Student: The target is a transcriptional repressor from Anaerosolibacter sp., perhaps only one domain of it, and the binder is a nanobody. Each chain is numbered sequentially as shown.
Target: MKELNFDQKLTRNVELVLQVFQAKPFEIFDVIMLLEDINKDAPMMSQRTAYRAVERLMAIGRITCNDVVKGTRKYKLAEGNYCTLVCGKCGRKEQLEINKEITLYQKIYKDYGFAIRSATVKIYGKCSHAC
Starting binder: QVKLEESGGGLVQAGGSLRLSCAASGSLSRFSLVGWFRQAPGKEREFVADIGIVSGGTYYADSVKGRFTIYRDNYKNTVYLQMNSLKPEDTAVYYCNAALYDSDDEYWGQGTQVTVSS

Folding the sequences together gives this model.
Amino acid sequence: MKELNFDQKLTRNVELVLQVFQAKPFEIFDVIMLLEDINKDAPMMSQRTAYRAVERLMAIGRITCNDVVKGTRKYKLAEGNYCTLVCGKCGRKEQLEINKEITLYQKIYKDYGFAIRSATVKIYGKCSHAC
Amino acid sequence: QVKLEESGGGLVQAGGSLRLSCAASGSLSRFSLVGWFRQAPGKEREFVADIGIVSGGTYYADSVKGRFTIYRDNYKNTVYLQMNSLKPEDTAVYYCNAALYDSDDEYWGQGTQVTVSS
Repeated sequence: MKELNFDQKLTRNVELVLQVFQAKPFEIFDVIMLLEDINKDAPMMSQRTAYRAVERLMAIGRITCNDVVKGTRKYKLAEGNYCTLVCGKCGRKEQLEINKEITLYQKIYKDYGFAIRSATVKIYGKCSHAC
Repeated sequence: QVKLEESGGGLVQAGGSLRLSCAASGSLSRFSLVGWFRQAPGKEREFVADIGIVSGGTYYADSVKGRFTIYRDNYKNTVYLQMNSLKPEDTAVYYCNAALYDSDDEYWGQGTQVTVSS
């Protein structure tokens, strides 16, 4: 079975922005910080091009909007694929890494012809522990 | 093959308001950014405002911050530019631009004239 390639060919500019996040995987960026890093030696990227790249990276799930500080959006590298389990009784939340979600994406594509660009998963249930 | 149709331009007195519309022939979900540029006679085309289709994030040129508001209508595949406190220097042809989500391609409308008289 071929794996679906969710790292589809990125344009040059989107790759440049992704590389900034990947070089500092725990740092939180705004667009100005991204541009300062990319343009440090020469002007390589306009502000609009950076906005476009960030929008693409969020849409494919490679980065997330972490916060809004004083009207400025903050972004970070998405750390793997997680779902959140929410207990309907006690409200406890657990994060589970979704190794199986790649297989589900392939099944959805095969069965429905639907190419998933990104997904957010919340699972509501009841934990087996005494709440 | 994407078509963008602008409307809402016209003549308005300084201090007045207009709302521009950009209707896409298909779903907005194909785009990362939809926004507005403007070009006055004898000047280069300049950025005015963008909205991120997935994020809802808005971006403005400094010359229009606080006066212009960009937003989308979830029901109509349409992006709007609300222009308040208009000044004669806002006089230009306003172009809708839609940047594709999965390539460097983008599409332009044919433009709508905005004229602000004193």
The structures are predicted, and the binding labels come from scoring those predicted interfaces, so nothing here is measured. Take Y59->S first. Y59, in the binder's CDR2, rests against target Y51 and hydrogen-bonds to target E55. Is predicted binding lost with this mutation?

Tutor: Yes, binding is predicted to decline, so the starting design remains the best design so far. The model doesn't settle on a clear position for S59, and both of the tyrosine's contacts go. Serine is small and polar, so it probably offers too little surface to cover Y51.

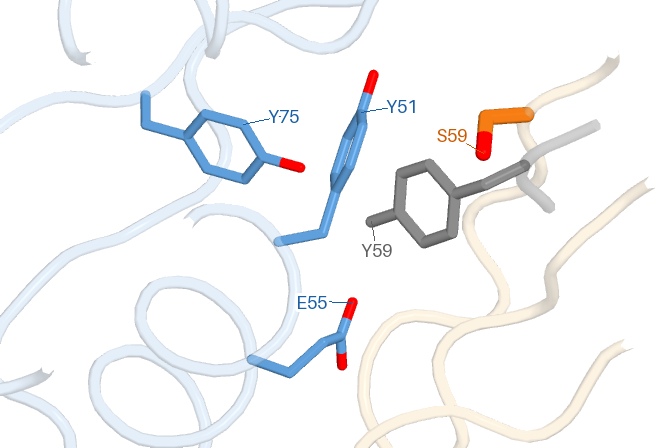
Close-up of Y59->S, with the old side chain in gray, the new one in orange and target residues Y51, E55 and Y75 in blue. In every panel, a dashed line is a polar contact in that particular model; only those that persist from model to model count as bonds in the text.

Student: Next is D50->E, also in CDR2. D50 forms a salt bridge with target R48. With respect to the target, is this variant predicted to be an improvement on the best design so far?

Tutor: No, it is predicted to be roughly equal, and the best design so far is unchanged. E50 keeps the salt bridge with R48. Around it, binder S32, V54 and S55 pick up contacts with R56, M58 and R73, while L33, N97 and A99 lose theirs with Y51, R48 and R52. The likely reason for the tie is that the negative charge facing R48 is kept.

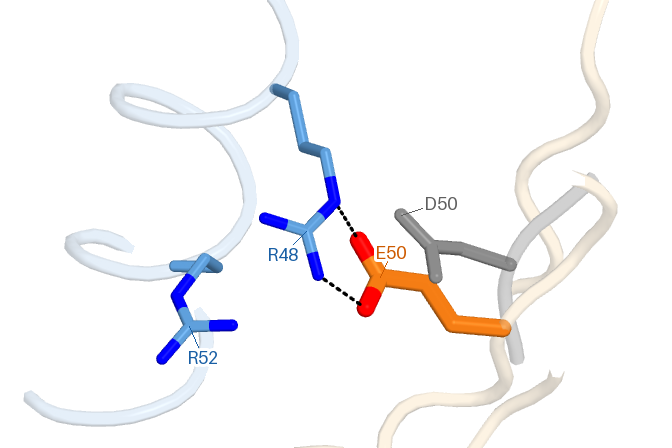
Close-up of D50->E, with target residues R48 and R52 drawn.

Student: Now S32->N in CDR1, where S32 only grazes target R52 and E55. Does the binder become less sticky toward the target, as far as the model can tell?

Tutor: No, it is predicted to be equally sticky, so the starting design still leads. N32's side chain hydrogen-bonds to the backbone of target R52 and lies against E55, and binder Y59 now touches target R73. Those look like gains, yet the ranking doesn't move, and the contacts don't say why.

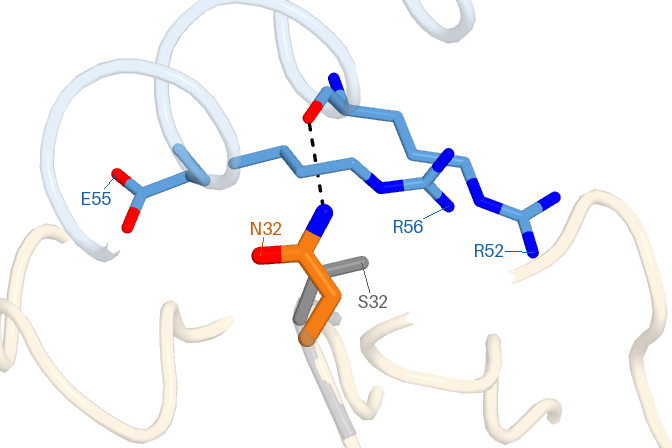
Close-up of S32->N, with target residues R52, E55 and R56 drawn.

Student: L33->Q is in CDR1 as well. L33 nestles among target R48, Y51, R52 and E55. Is predicted binding gained or reduced?

Tutor: Reduced, by the prediction, and the best design so far stays put. Q33 has no well-defined placement in the model, and all four of leucine's contacts disappear. Glutamine is about as large but polar, so the loss probably reflects a need for a greasy side chain here.

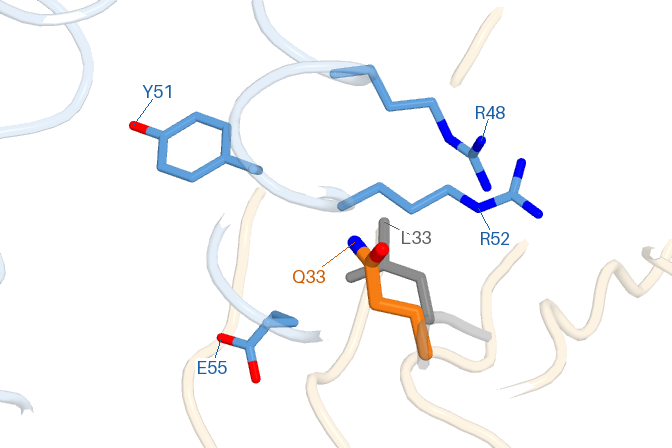
Close-up of L33->Q, with target residues R48, Y51, R52 and E55 drawn.

Student: On to CDR3 and Y101->F. Y101 covers target A59, and its backbone hydrogen-bonds to target R56. Is this variant worth synthesizing if my goal is tighter predicted binding?

Tutor: Probably not; predicted binding looks unchanged, and the starting design is kept. F101 holds the backbone bond and the A59 contact, and adds contact with R56 and I60. Binder D102 also gains a salt bridge with R56. The two rings are alike in size and shape, which may be why the swap matters so little.

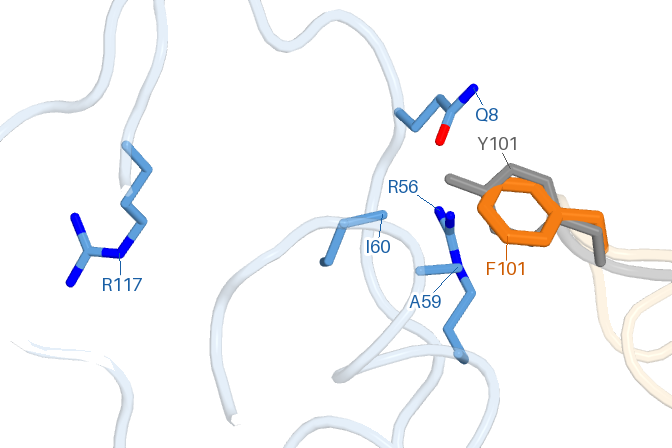
Close-up of Y101->F, with target residues Q8, R56, A59, I60 and R117 drawn.

Student: Back to position 59, this time with Y59->P. The tyrosine there still has its contact with target Y51 and its hydrogen bond to target E55. Is predicted binding lost?

Tutor: No, it's predicted to be gained, so the variant with P59 becomes the best design so far. P59 gives up the hydrogen bond to E55 but still lies against Y51. Nearby, S32 touches E55, and V54 reaches M58 and makes a backbone hydrogen bond to E55, while D104 loses T11. Set beside the serine variant, this suggests that nonpolar cover over Y51 counts for more than the tyrosine's hydrogen bond.

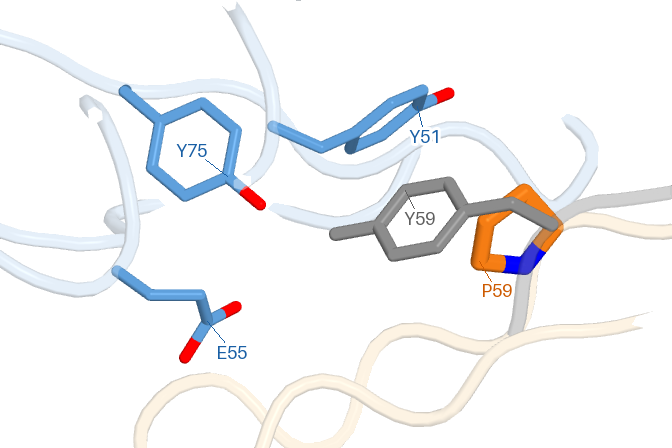
Close-up of Y59->P, with target residues Y51, E55 and Y75 drawn.

Student: With P59 in place, consider A99->L in CDR3. A99 sits against target R52. Would the model call this variant an improvement on the best design so far?

Tutor: No, a step backward, and a large one by prediction. The P59 design carries on without it. L99 has no settled position in the model, and the contact with R52 is gone. Leucine is much bulkier than alanine, so there is probably no room for it here.

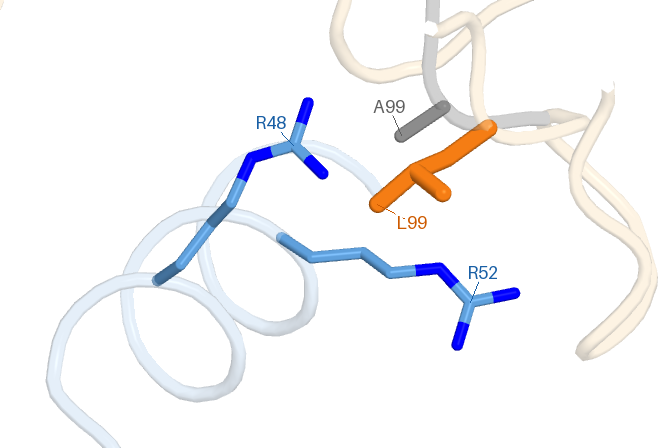
Close-up of A99->L, with target residues R48 and R52 drawn.

Student: What about R30->G in CDR1? R30 has no steady contact with the target. Is the binder expected to become less sticky?

Tutor: No, equally sticky, according to the prediction, and the P59 design remains the best. G30 has no steady contact either. D102 gains a salt bridge with target R56, but the ranking doesn't shift with it. A side chain that isn't engaged probably has little to lose.

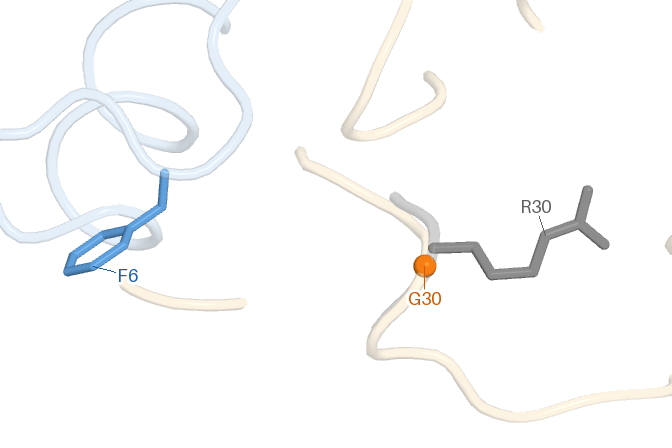
Close-up of R30->G, with target residue F6 drawn.

Student: Then S55->T in CDR2. S55's backbone hydrogen-bonds to target E55 and R73, and its side chain also hydrogen-bonds to E55. Is predicted binding gained or reduced?

Tutor: Gained, the model says, so T55 joins P59 in the best design so far. T55 keeps every one of those hydrogen bonds and also makes contact with target E55, M58 and Y75. Threonine has serine's hydroxyl plus a methyl group, and that small nonpolar addition is the likely source of the gain.

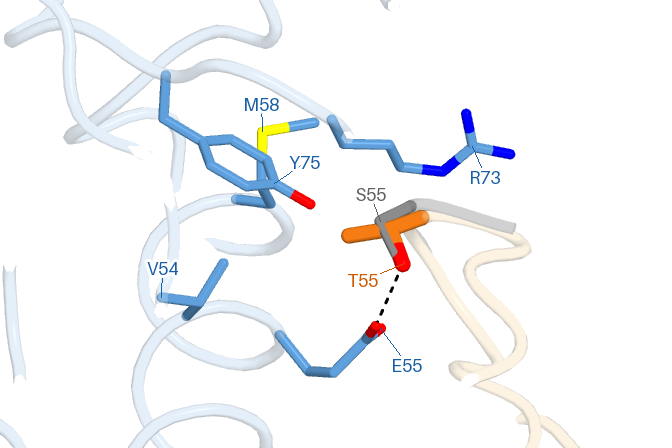
Close-up of S55->T, with target residues V54, E55, M58, R73 and Y75 drawn.

Student: Right beside it is G56->I, again in CDR2. G56 has only a faint contact with target R73. Is this variant worth synthesizing if I'm after stronger predicted binding?

Tutor: No, its predicted binding is far weaker, so the design with P59 and T55 stays in front. I56 makes only slight contact with E55 and R73. Those contacts don't explain so large a predicted drop. One possibility is that a bulky side chain doesn't fit where glycine has none.

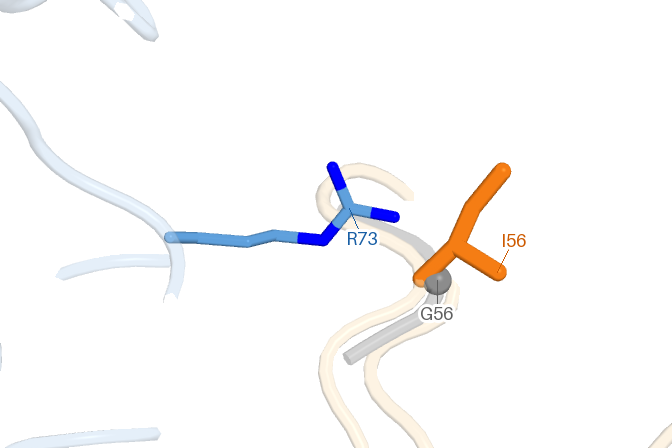
Close-up of G56->I, with target residue R73 drawn.

Student: In CDR3, D105->E. D105's backbone hydrogen-bonds to target R52. Is predicted binding lost?

Tutor: No, it's expected to be preserved, and the best design so far doesn't change. E105 makes the same backbone bond to R52. Since the listed contact doesn't involve the side chain, and the charge is the same, a neutral result is reasonable.

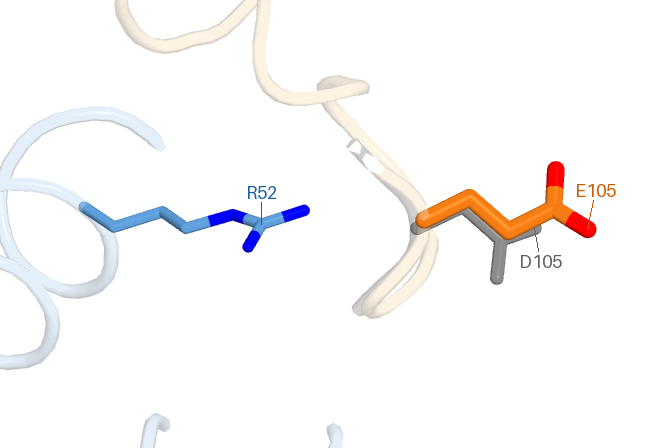
Close-up of D105->E, with target residue R52 drawn.

Student: Position 101 again, now Y101->L. In the current best design, Y101 lies against target R56 and A59. Is this variant predicted to improve on that design?

Tutor: Yes, an improvement is predicted, and L101 now joins P59 and T55 in the best design so far. L101 touches E55 as well as R56 and A59, and D102 forms a salt bridge with R56. That salt bridge also appeared with F101, without a better ranking, so it probably isn't the whole story. Compact, nonpolar leucine may simply suit this patch better than a ring.

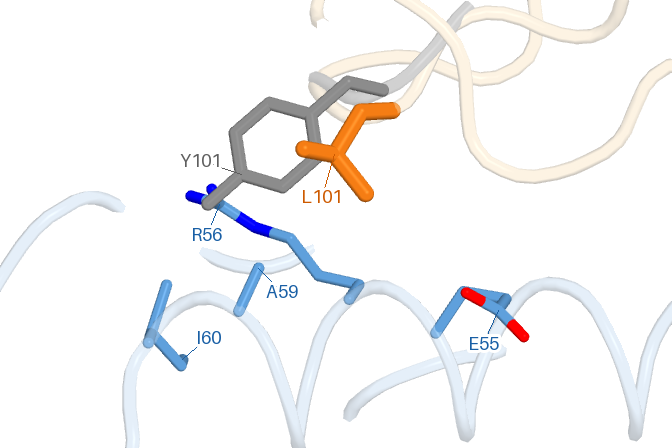
Close-up of Y101->L, with target residues E55, R56, A59 and I60 drawn.

Student: Its neighbor next, L100->R. L100's backbone hydrogen-bonds to target R52. Does the model make the binder less sticky?

Tutor: No, equally sticky in the prediction, so L100 is retained. R100 keeps the backbone bond, though D102 loses its salt bridge with R56. The side chain at 100 has no listed contact of its own, which probably explains why such a drastic swap is tolerated.

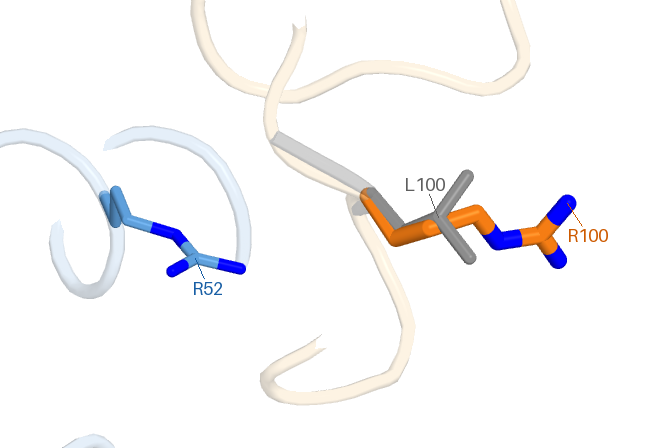
Close-up of L100->R, with target residue R52 drawn.

Student: And S103->T, also in CDR3? S103 makes a backbone hydrogen bond to target R52. Is predicted binding gained or reduced?

Tutor: Neither; it's modelled as unchanged, and the best design so far stands. T103 keeps the backbone bond. Here the extra methyl group finds no new contact, unlike the one at position 55, which fits the flat result.

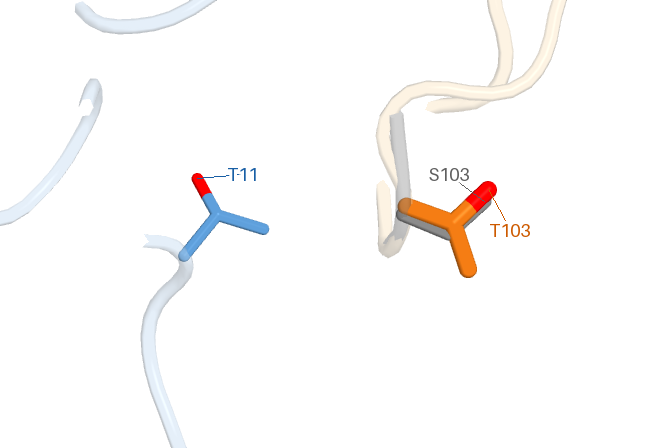
Close-up of S103->T, with target residue T11 drawn.

Student: Consider L101->E. L101 touches target E55, R56 and A59. Is this one worth synthesizing, if I want predicted binding to improve?

Tutor: No, predicted binding declines, so L101 stays. E101 forms its own salt bridge with R56 and still touches R56 and A59, but contact with E55 is gone, and so is D102's salt bridge with R56. A likely reason is that the new charge merely replaces D102's pairing, while costing nonpolar surface and putting a negative group near E55.

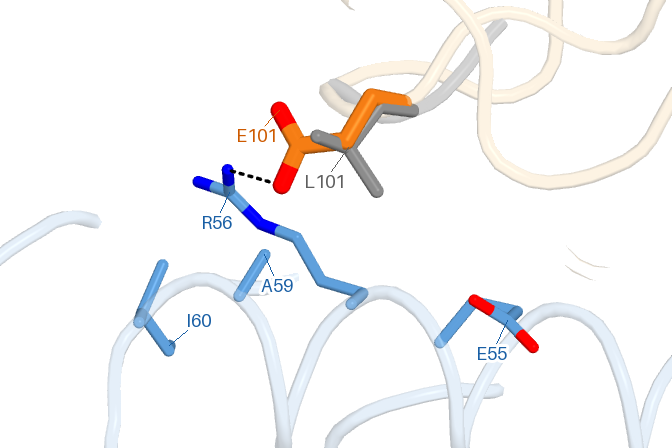
Close-up of L101->E, with target residues E55, R56, A59 and I60 drawn.

Student: And P59->I in CDR2, where P59 lies against target Y51? Is predicted binding lost?

Tutor: No, it's predicted to be preserved, and P59 is kept. I59 still covers Y51. S32 gains contact with R52, while L33 loses E55. Both side chains are nonpolar, which is probably what this spot asks for.

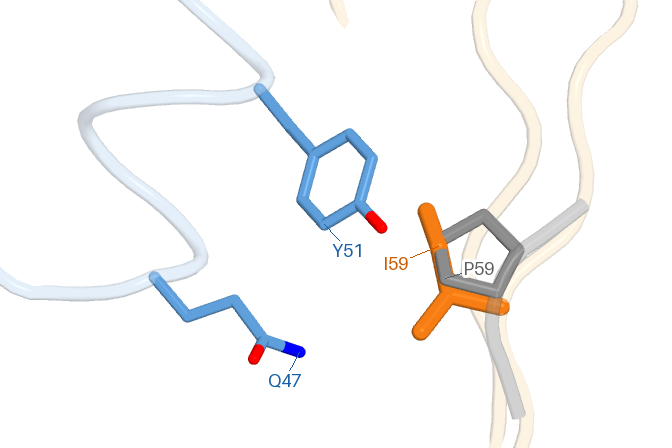
Close-up of P59->I, with target residues Q47 and Y51 drawn.

Student: So which design is the overall best?

Tutor: The one carrying Y59->P, S55->T and Y101->L, whose predicted binding is far better than the start's.
Final binder: QVKLEESGGGLVQAGGSLRLSCAASGSLSRFSLVGWFRQAPGKEREFVADIGIVTGGTPYADSVKGRFTIYRDNYKNTVYLQMNSLKPEDTAVYYCNAALLDSDDEYWGQGTQVTVSS

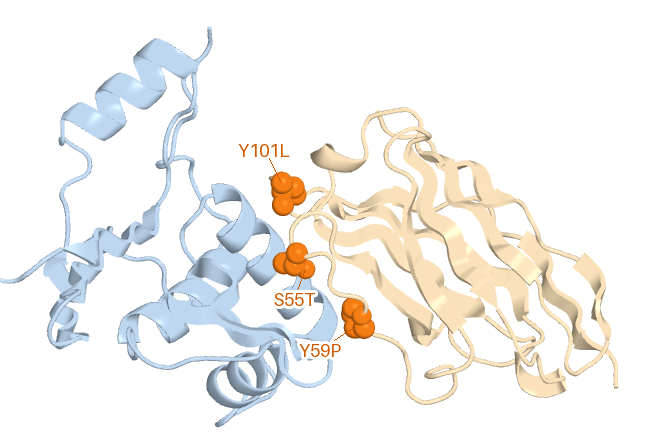
The whole final complex, with the target in pale blue, the binder in pale orange and the side chains that differ from the start as orange spheres.

Student: What does this target want from a binder?

Tutor: The predictions favor nonpolar side chains at three binder positions: leucine at 33, amid R48, Y51, R52 and E55; proline or isoleucine at 59, over Y51; and leucine at 101, by E55, R56 and A59. Polar glutamine at 33, serine at 59 and glutamate at 101 all rank worse.

At 55, they favor threonine, which pairs a hydroxyl for E55 with a methyl group for M58 and Y75. At 50, an acid should face R48, and aspartate and glutamate are predicted to do about equally well. E106 also forms a salt bridge with R48, and N97 hydrogen-bonds to it, but neither was varied, so their importance is untested.

Keep 99 and 56 small: leucine at 99 and isoleucine at 56 are the two largest predicted losses, though the second isn't explained by contacts. Positions 100, 103 and 105 meet R52 through their backbones, and the one side-chain swap tried at each changes little. Finally, don't count contacts as proof: N32 gains a hydrogen bond, and D102's salt bridge with R56 comes and goes, without a reliable change in predicted binding.